Q: A phenylalanine on a helix of a Vibrio Hpt domain-containing protein lies where the CDR2 and CDR3 loops of a nanobody meet. Here are the two chains, each numbered sequentially rather than by an antibody scheme.

Target: MKKPNEDTCVIDYNEVLKRFDDDEHLTLNIIELFFNLTPSEIEEYRSGIKQKNIDKIKNHAHKIKSRLQFLGCFKAAQTFESIEYAAEDGVINWSQISLSMEQLEQLISSAELILKLRLTNE

Starting nanobody: QVQLQESGGGSVQAGGSLKLSCAASGRVSPPNTKGWFRQAPGQDREFVATIAVWPPKLYADSVKGRFTISRDNAKNTGYLQMNSLKPEDTAVYYCAANFHEIVAIRDPDWYWGQGTQVTVSS

Folding the sequences together gives this model.
Amino acid sequence: MKKPNEDTCVIDYNEVLKRFDDDEHLTLNIIELFFNLTPSEIEEYRSGIKQKNIDKIKNHAHKIKSRLQFLGCFKAAQTFESIEYAAEDGVINWSQISLSMEQLEQLISSAELILKLRLTNE
Amino acid sequence: QVQLQESGGGSVQAGGSLKLSCAASGRVSPPNTKGWFRQAPGQDREFVATIAVWPPKLYADSVKGRFTISRDNAKNTGYLQMNSLKPEDTAVYYCAANFHEIVAIRDPDWYWGQGTQVTVSS
Repeated sequence: MKKPNEDTCVIDYNEVLKRFDDDEHLTLNIIELFFNLTPSEIEEYRSGIKQKNIDKIKNHAHKIKSRLQFLGCFKAAQTFESIEYAAEDGVINWSQISLSMEQLEQLISSAELILKLRLTNE
Repeated sequence: QVQLQESGGGSVQAGGSLKLSCAASGRVSPPNTKGWFRQAPGQDREFVATIAVWPPKLYADSVKGRFTISRDNAKNTGYLQMNSLKPEDTAVYYCAANFHEIVAIRDPDWYWGQGTQVTVSS
């Protein structure tokens, strides 16, 4: 499968906004934290994949899943959940890993775009 | 059930500092999220700060840069350091805890302390 469906690959800004009482500043702060803190988590996840280190894959997939759930990216979070559960059984799910890498690129770009468009208006 | 007990409230002149503490009892496992909310007379309870694994720390704009949330999981205790206090910080401050991995400000499953009065005189 070359592309995920359209409801799995972008940050749900309005879901986060509703969760935080329509506080746009707090919502942008959460997205900014995702953008700034998640790349290092992704690099550890990639390192685990390269090394075929099941414990690293499991631990970092779990952390990324939690952040995606917080951002309302529930379909993408299911991809990481599948990877985490396979790793618990000692299995590397390569097809889901490939999908997860595409999803992460789209999600980081989504965060960057939201920050550019909304923070420049002060 | 978990019980939350705030301490450290009181009266202070504008520009002063106070440190609030929140001890939890009745449960051995720490909550995923610890938080502080406040309520001034005639107003709704408002979010002040949270601390969790992720996002690590969130602050309301009105307190960012002046307040610092922290925790000591070994003591199951949360803290709020309040510096540069202003008269508009006058409120009852409530310690809060949530065991859900994903929380919203109006989550019905927050556990609440009894509150501690903070009064900042001009």

What surrounds that residue?

A: It is the target's F70, part of a hydrophobic patch with F20, L26, I30, L33, F34 and L37. Polar target residues, including R19, D21, H62, S66 and Q69, border the patch. The structures here are computed, so every effect on binding is a prediction rather than a measurement.

Q: Each mutant changes the nanobody and is compared with the incumbent, the best design so far. In CDR3, E101 only grazes the target's H62, S66 and Q69. What does E101L do?

A: It ranks far worse, and no reliable binding pose emerges. Those neighbors are all polar, so glutamate probably suits them in a way leucine cannot, despite the light contact.

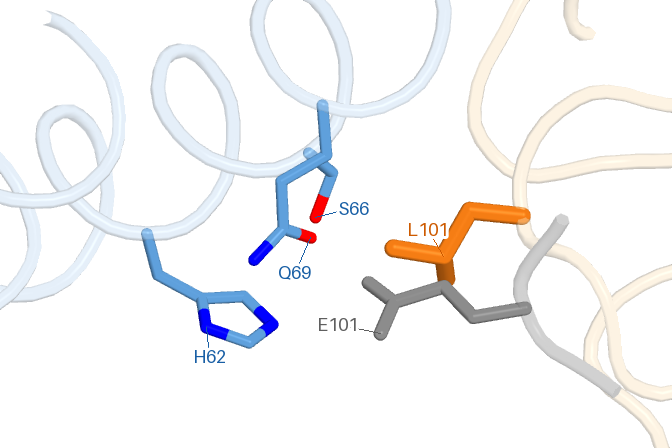
E101L beside the target's H62, S66 and Q69, with the old side chain gray, the new one orange and target residues blue. In every panel, a dashed line is a polar contact in that particular model; the text counts only contacts that most of the models share.

Q: P55 in CDR2 rests against the target's F70. How does P55A fare?

A: The predicted loss is large, with no dependable placement on the target. Alanine offers less surface and frees the backbone, and either could unsettle the loop.

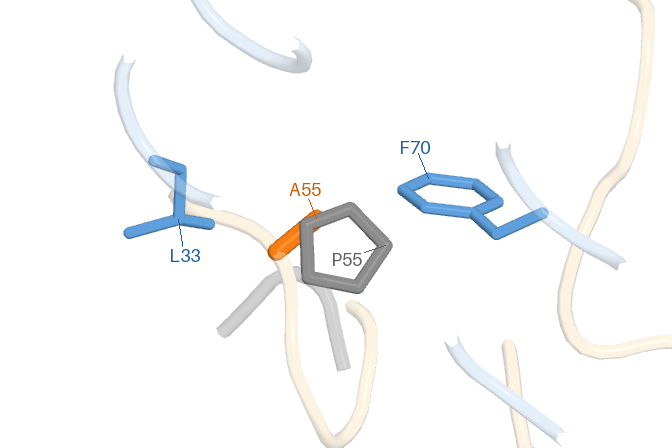
P55A with the target's L33 and F70.

Q: I102 in CDR3 lies against the target's R19, Q69 and F70. What about I102T?

A: That mutant ranks worse. Threonine touches S66 and Q69 but leaves R19 and F70, while the binder's A104 and I105 also lose their contacts with R19. The smaller, polar side chain seems a poorer support for the loop.

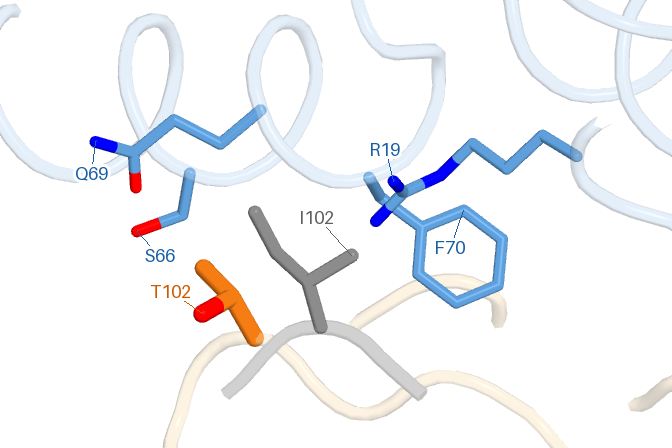
I102T among the target's R19, S66, Q69 and F70.

Q: R106 in CDR3 lies along the target's D21 and forms a salt bridge with it. What happens with R106Y?

A: It brings a predicted loss. Tyrosine still touches D21 and hydrogen-bonds to it, but the charge pairing is gone, as are the contacts of the binder's A104 and I105 with the target's R19. A neutral hydrogen bond is apparently an incomplete substitute.

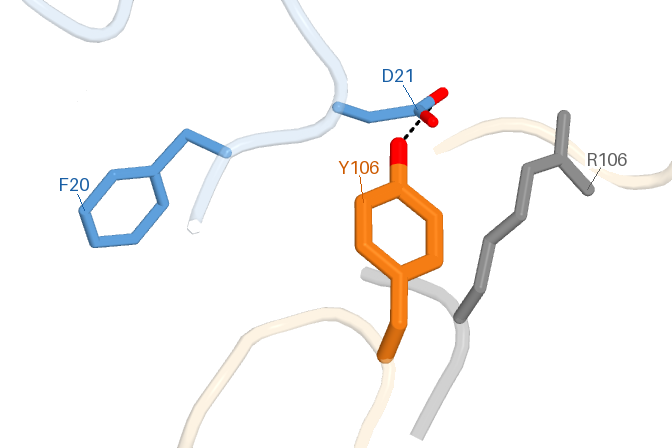
R106Y next to the target's F20 and D21.

Q: Back at E101, which brushes the target's H62, S66 and Q69, how does E101I compare?

A: It ranks far worse and yields no trustworthy pose. Leucine and isoleucine differ in branching yet fare alike, which points to the missing carboxylate.

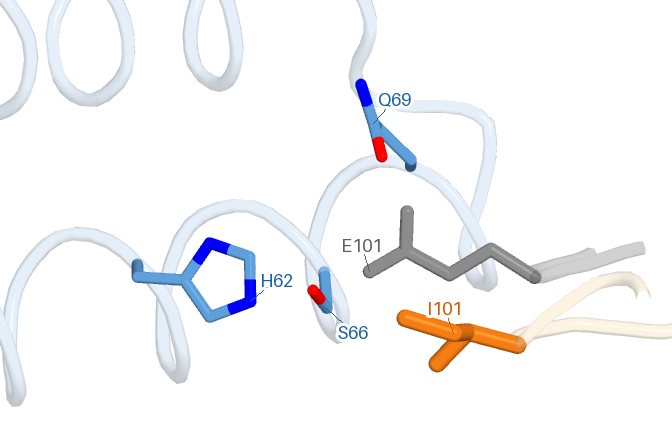
E101I laid onto the earlier design's pose, near the target's H62, S66 and Q69.

Q: P56 in CDR2 contacts the target's L37. What comes of P56W?

A: A large predicted loss, with the complex left uncertain. Tryptophan may be too bulky here, or the loop may depend on consecutive prolines for its shape.

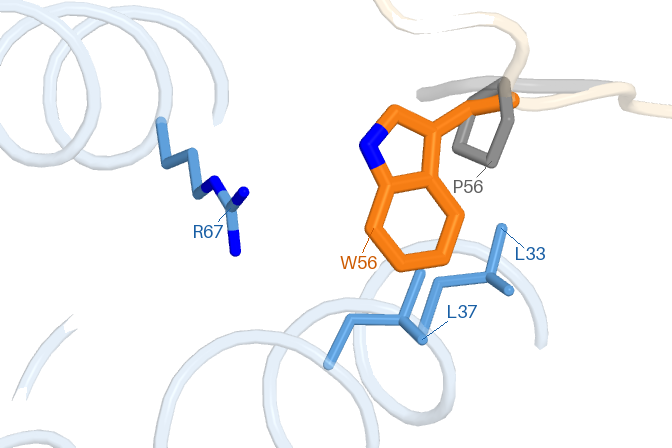
P56W laid onto the earlier design's pose, with the target's L33, L37 and R67.

Q: Y59 in CDR2 makes only glancing contact with the target's L26. Does Y59F matter?

A: The ranking is about the same, and the incumbent stays. Phenylalanine skims L26 just as lightly, so the hydroxyl appears to contribute little.

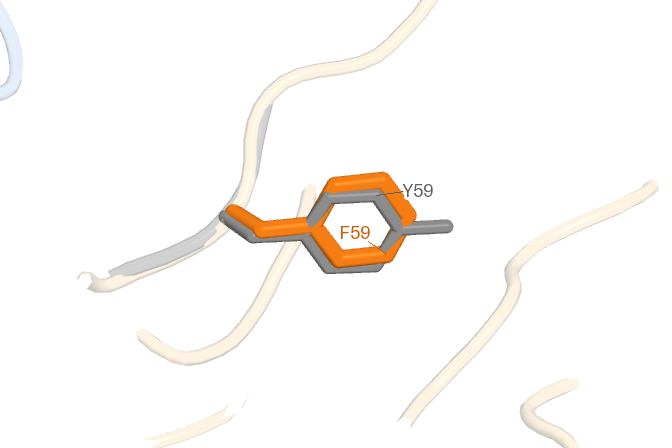
Y59F, with no target residue close enough to be drawn.

Q: I105 in CDR3 sits against the target's F20, and its backbone hydrogen-bonds to the backbone of the target's R19. What does I105S give?

A: It ranks far worse, without a credible pose. Serine could make the same backbone bond, so the likely cause is the loss of hydrocarbon against F20.

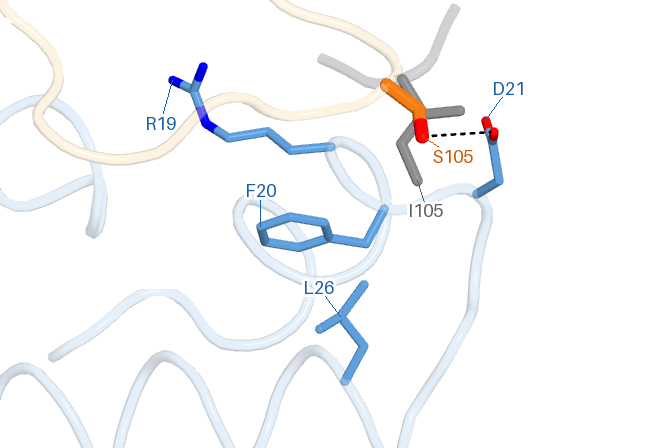
I105S with the target's R19, F20, D21 and L26.

Q: W54 in CDR2 nestles among the target's L33, F34, R67 and F70. How about W54V?

A: The result is a large predicted loss and no settled binding mode. Valine is hydrophobic but probably far too small to span the surface that the indole ring covers.

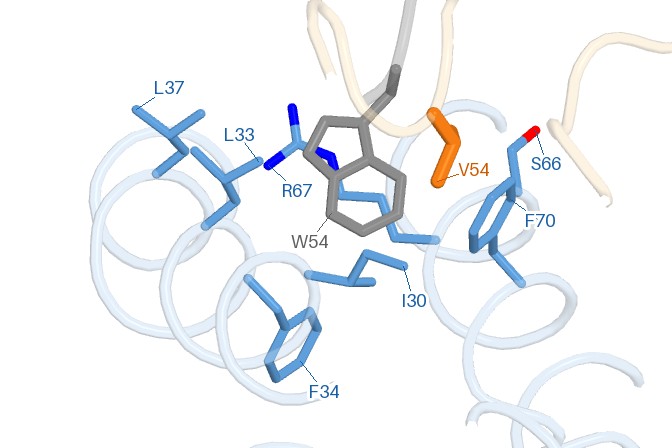
W54V laid onto the earlier design's pose, amid the target's I30, L33, F34, L37, S66, R67 and F70.

Q: Returning to I105, with its contact to the target's F20 and backbone bond to R19, what does I105L do?

A: It ranks better and becomes the incumbent. Leucine keeps both interactions and also reaches the target's D21. Moving the branch away from the backbone may let the same amount of hydrocarbon fit more comfortably.

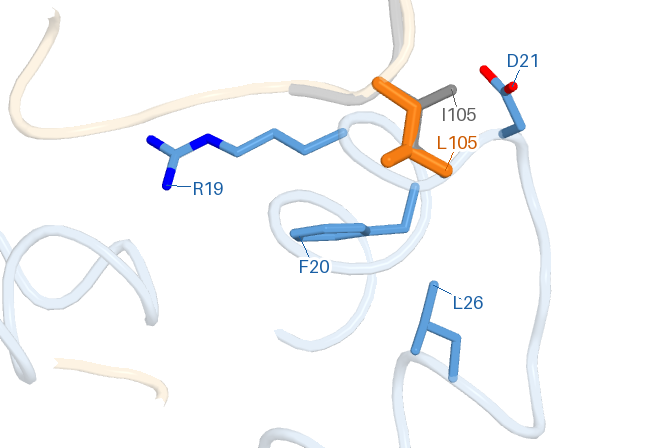
I105L with the target's R19, F20, D21 and L26.

Q: With I105L carried forward, W54 still faces the target's L33, F34, R67 and F70. How does W54V fare on this background?

A: Again it ranks far worse, with no reliable pose. The change in CDR3 evidently does not make up for removing the large ring from CDR2.

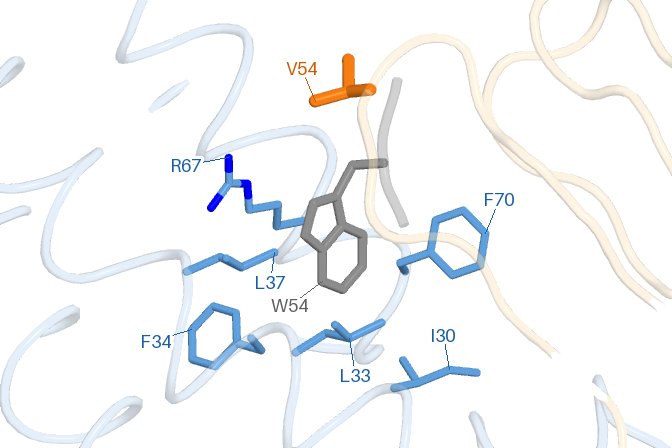
W54V laid onto the earlier design's pose, with the target's I30, L33, F34, L37, R67 and F70.

Q: L105 touches the target's F20 and D21 and has the backbone bond to R19. What about L105Q?

A: The predicted loss is large, and the nanobody cannot be placed with confidence. Glutamine is roughly leucine's size, so together with serine it suggests that polarity is unwelcome beside F20.

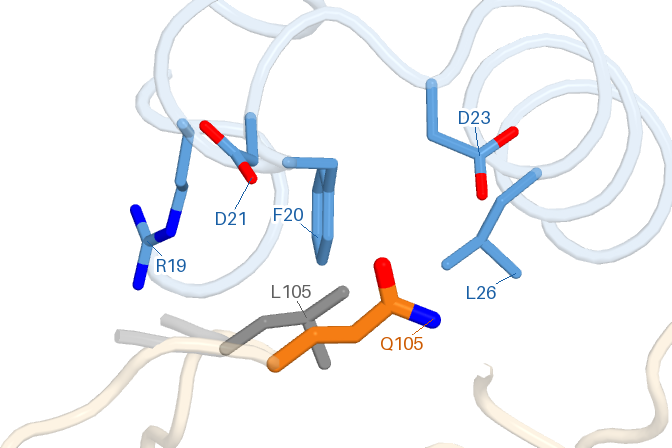
L105Q near the target's R19, F20, D21, D23 and L26.

Q: L58 in CDR2 fits against the target's F20, L26 and I30. What follows from L58Q?

A: It ranks far worse, leaving the pose unresolved. An amide among these nonpolar side chains would probably give up water without finding hydrogen-bond partners.

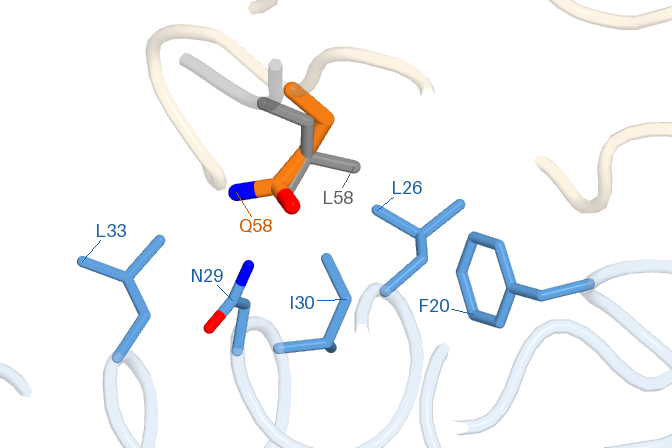
L58Q among the target's F20, L26, N29, I30 and L33.

Q: K57, also in CDR2, scarcely reaches the target's L33. What is the effect of K57F?

A: A large predicted loss. Phenylalanine is just as marginal to L33. Over in CDR3, I102 shifts from the target's R19 toward F70, and L105 loses the target's D21. These small changes do not explain so steep a drop.

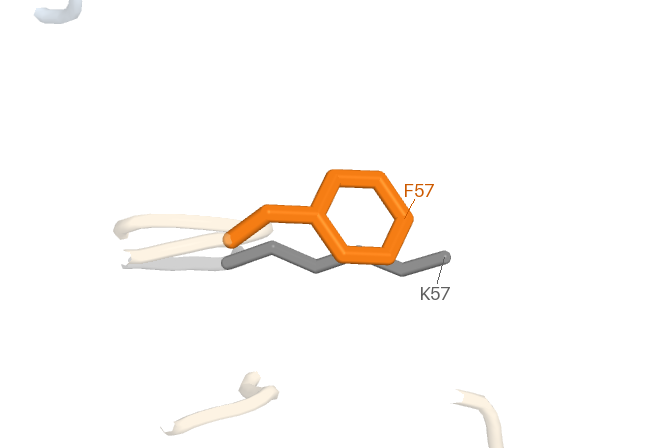
K57F, with no target residue near enough to be drawn.

Q: V103 in CDR3 has only faint contact with the target's R19, F20 and F70. How does V103F do?

A: It gives a predicted gain and joins I105L in the incumbent. The ring lies against both F20 and F70, and the residue makes a backbone hydrogen bond to R19. Elsewhere, the binder's P55 gains the target's I30 and E101 hydrogen-bonds to H62, while I102 shifts from R19 toward F70 and L105 lets go of D21. The ring probably fills a space between target aromatics that valine leaves open.

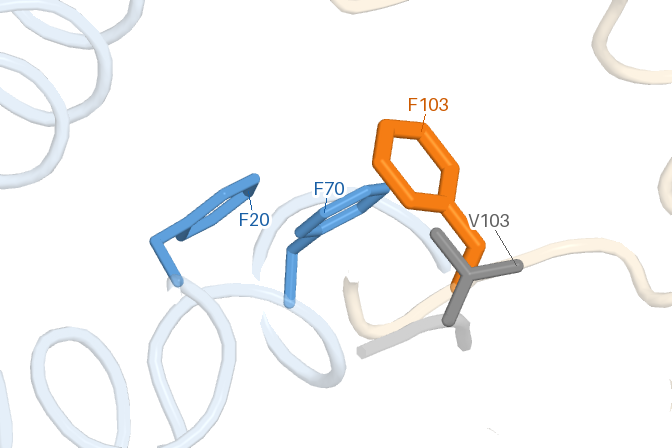
V103F with the target's F20 and F70.

Q: In this incumbent, R106 retains its contact and salt bridge with the target's D21. What does R106P do?

A: It ranks far worse, and no convincing pose remains. Like tyrosine, proline lacks the charge. It also cannot donate a hydrogen bond and constrains the backbone, which may explain the heavier loss.

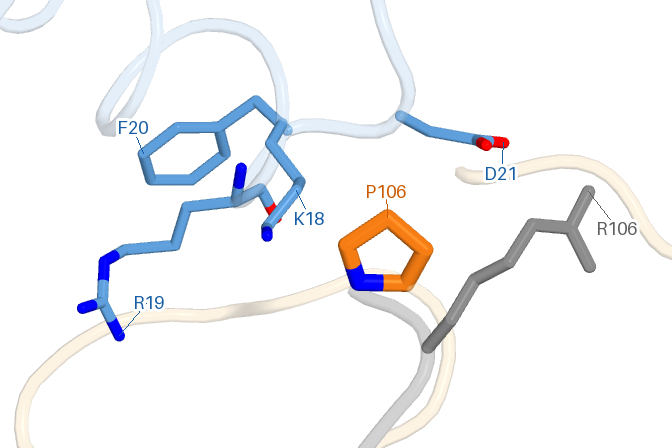
R106P laid onto the earlier design's pose, beside the target's K18, R19, F20 and D21.

Q: L105 now meets the target's F20 and keeps its backbone bond to R19. How does L105F compare?

A: It ranks about level, so leucine stays. Phenylalanine preserves both interactions and adds the target's D21 and L26, but the binder's P55 loses I30 and F103 loses its bond to R19. There seems to be room for a larger hydrophobe, with the changes roughly cancelling.

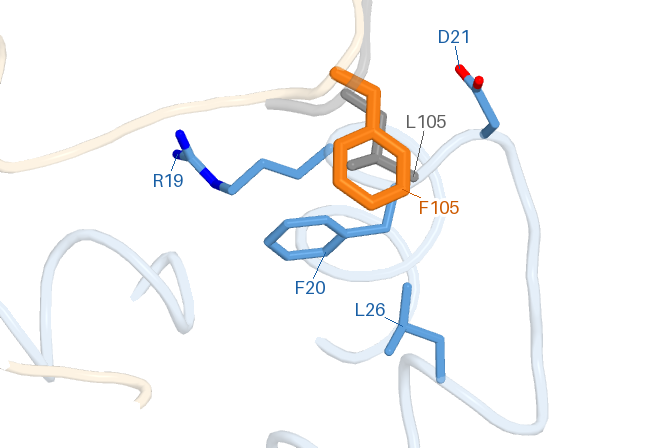
L105F with the target's R19, F20, D21 and L26.

Q: I102 now leans on the target's Q69 and F70. What happens with I102Y?

A: It shows a large predicted loss. Tyrosine touches the same residues, and the binder's L105 regains the target's D21. However, P55 loses I30, F103 loses its bond to R19, and A104 also parts from R19. The bulky ring may displace the loop. Since threonine also ranks worse, a medium-sized nonpolar side chain seems the best fit.

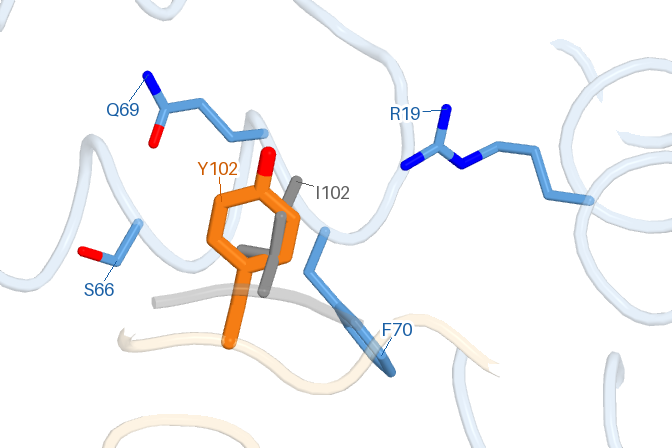
I102Y among the target's R19, S66, Q69 and F70.

Q: Which design comes out best overall?

A: The nanobody carrying V103F/I105L, which ranks far better than the start and has a confidently predicted interface.

Its sequence: QVQLQESGGGSVQAGGSLKLSCAASGRVSPPNTKGWFRQAPGQDREFVATIAVWPPKLYADSVKGRFTISRDNAKNTGYLQMNSLKPEDTAVYYCAANFHEIFALRDPDWYWGQGTQVTVSS

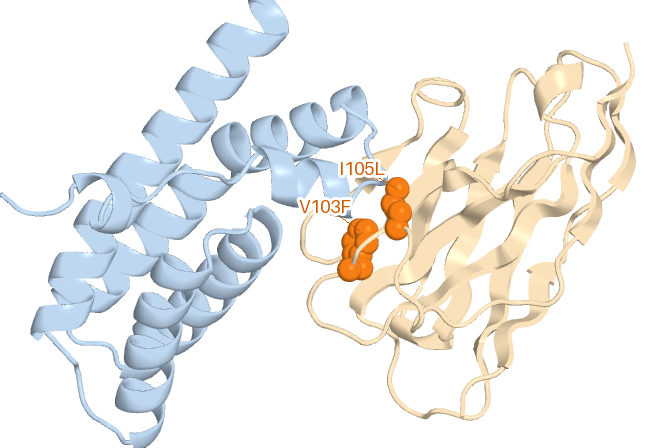
The whole final complex, with the target pale blue, the binder pale orange and the side chains that differ from the start as orange spheres.

Q: What does this target want from a binder?

A: The predictions favor well-fitted nonpolar side chains over the target's hydrophobic patch. In the binder's CDR2, that means the large ring of W54 against L33, F34, R67 and F70, prolines at 55 and 56, and L58 against F20, L26 and I30. In CDR3, they favor isoleucine at 102, phenylalanine at 103 between the target's F20 and F70, and leucine or phenylalanine at 105 against F20.

At the rim they favor polar partners: the binder's E101 hydrogen-bonded to H62 and S66, R106 paired with D21, and backbone bonds from 103 and 105 to R19. The framework's F47 and D61 also meet the target's L26 and H25, though neither is tested.

The predictions argue against polar side chains at binder positions 58 and 105, aliphatic ones at 101, shrinking W54, replacing either proline or removing the charge at 106. They also disfavor threonine or tyrosine at 102 and phenylalanine at 57. Light contact alone is a poor guide to what can change, since V103F brings a predicted gain, Y59F makes little difference, and the replacements at 57 and 101 rank far worse.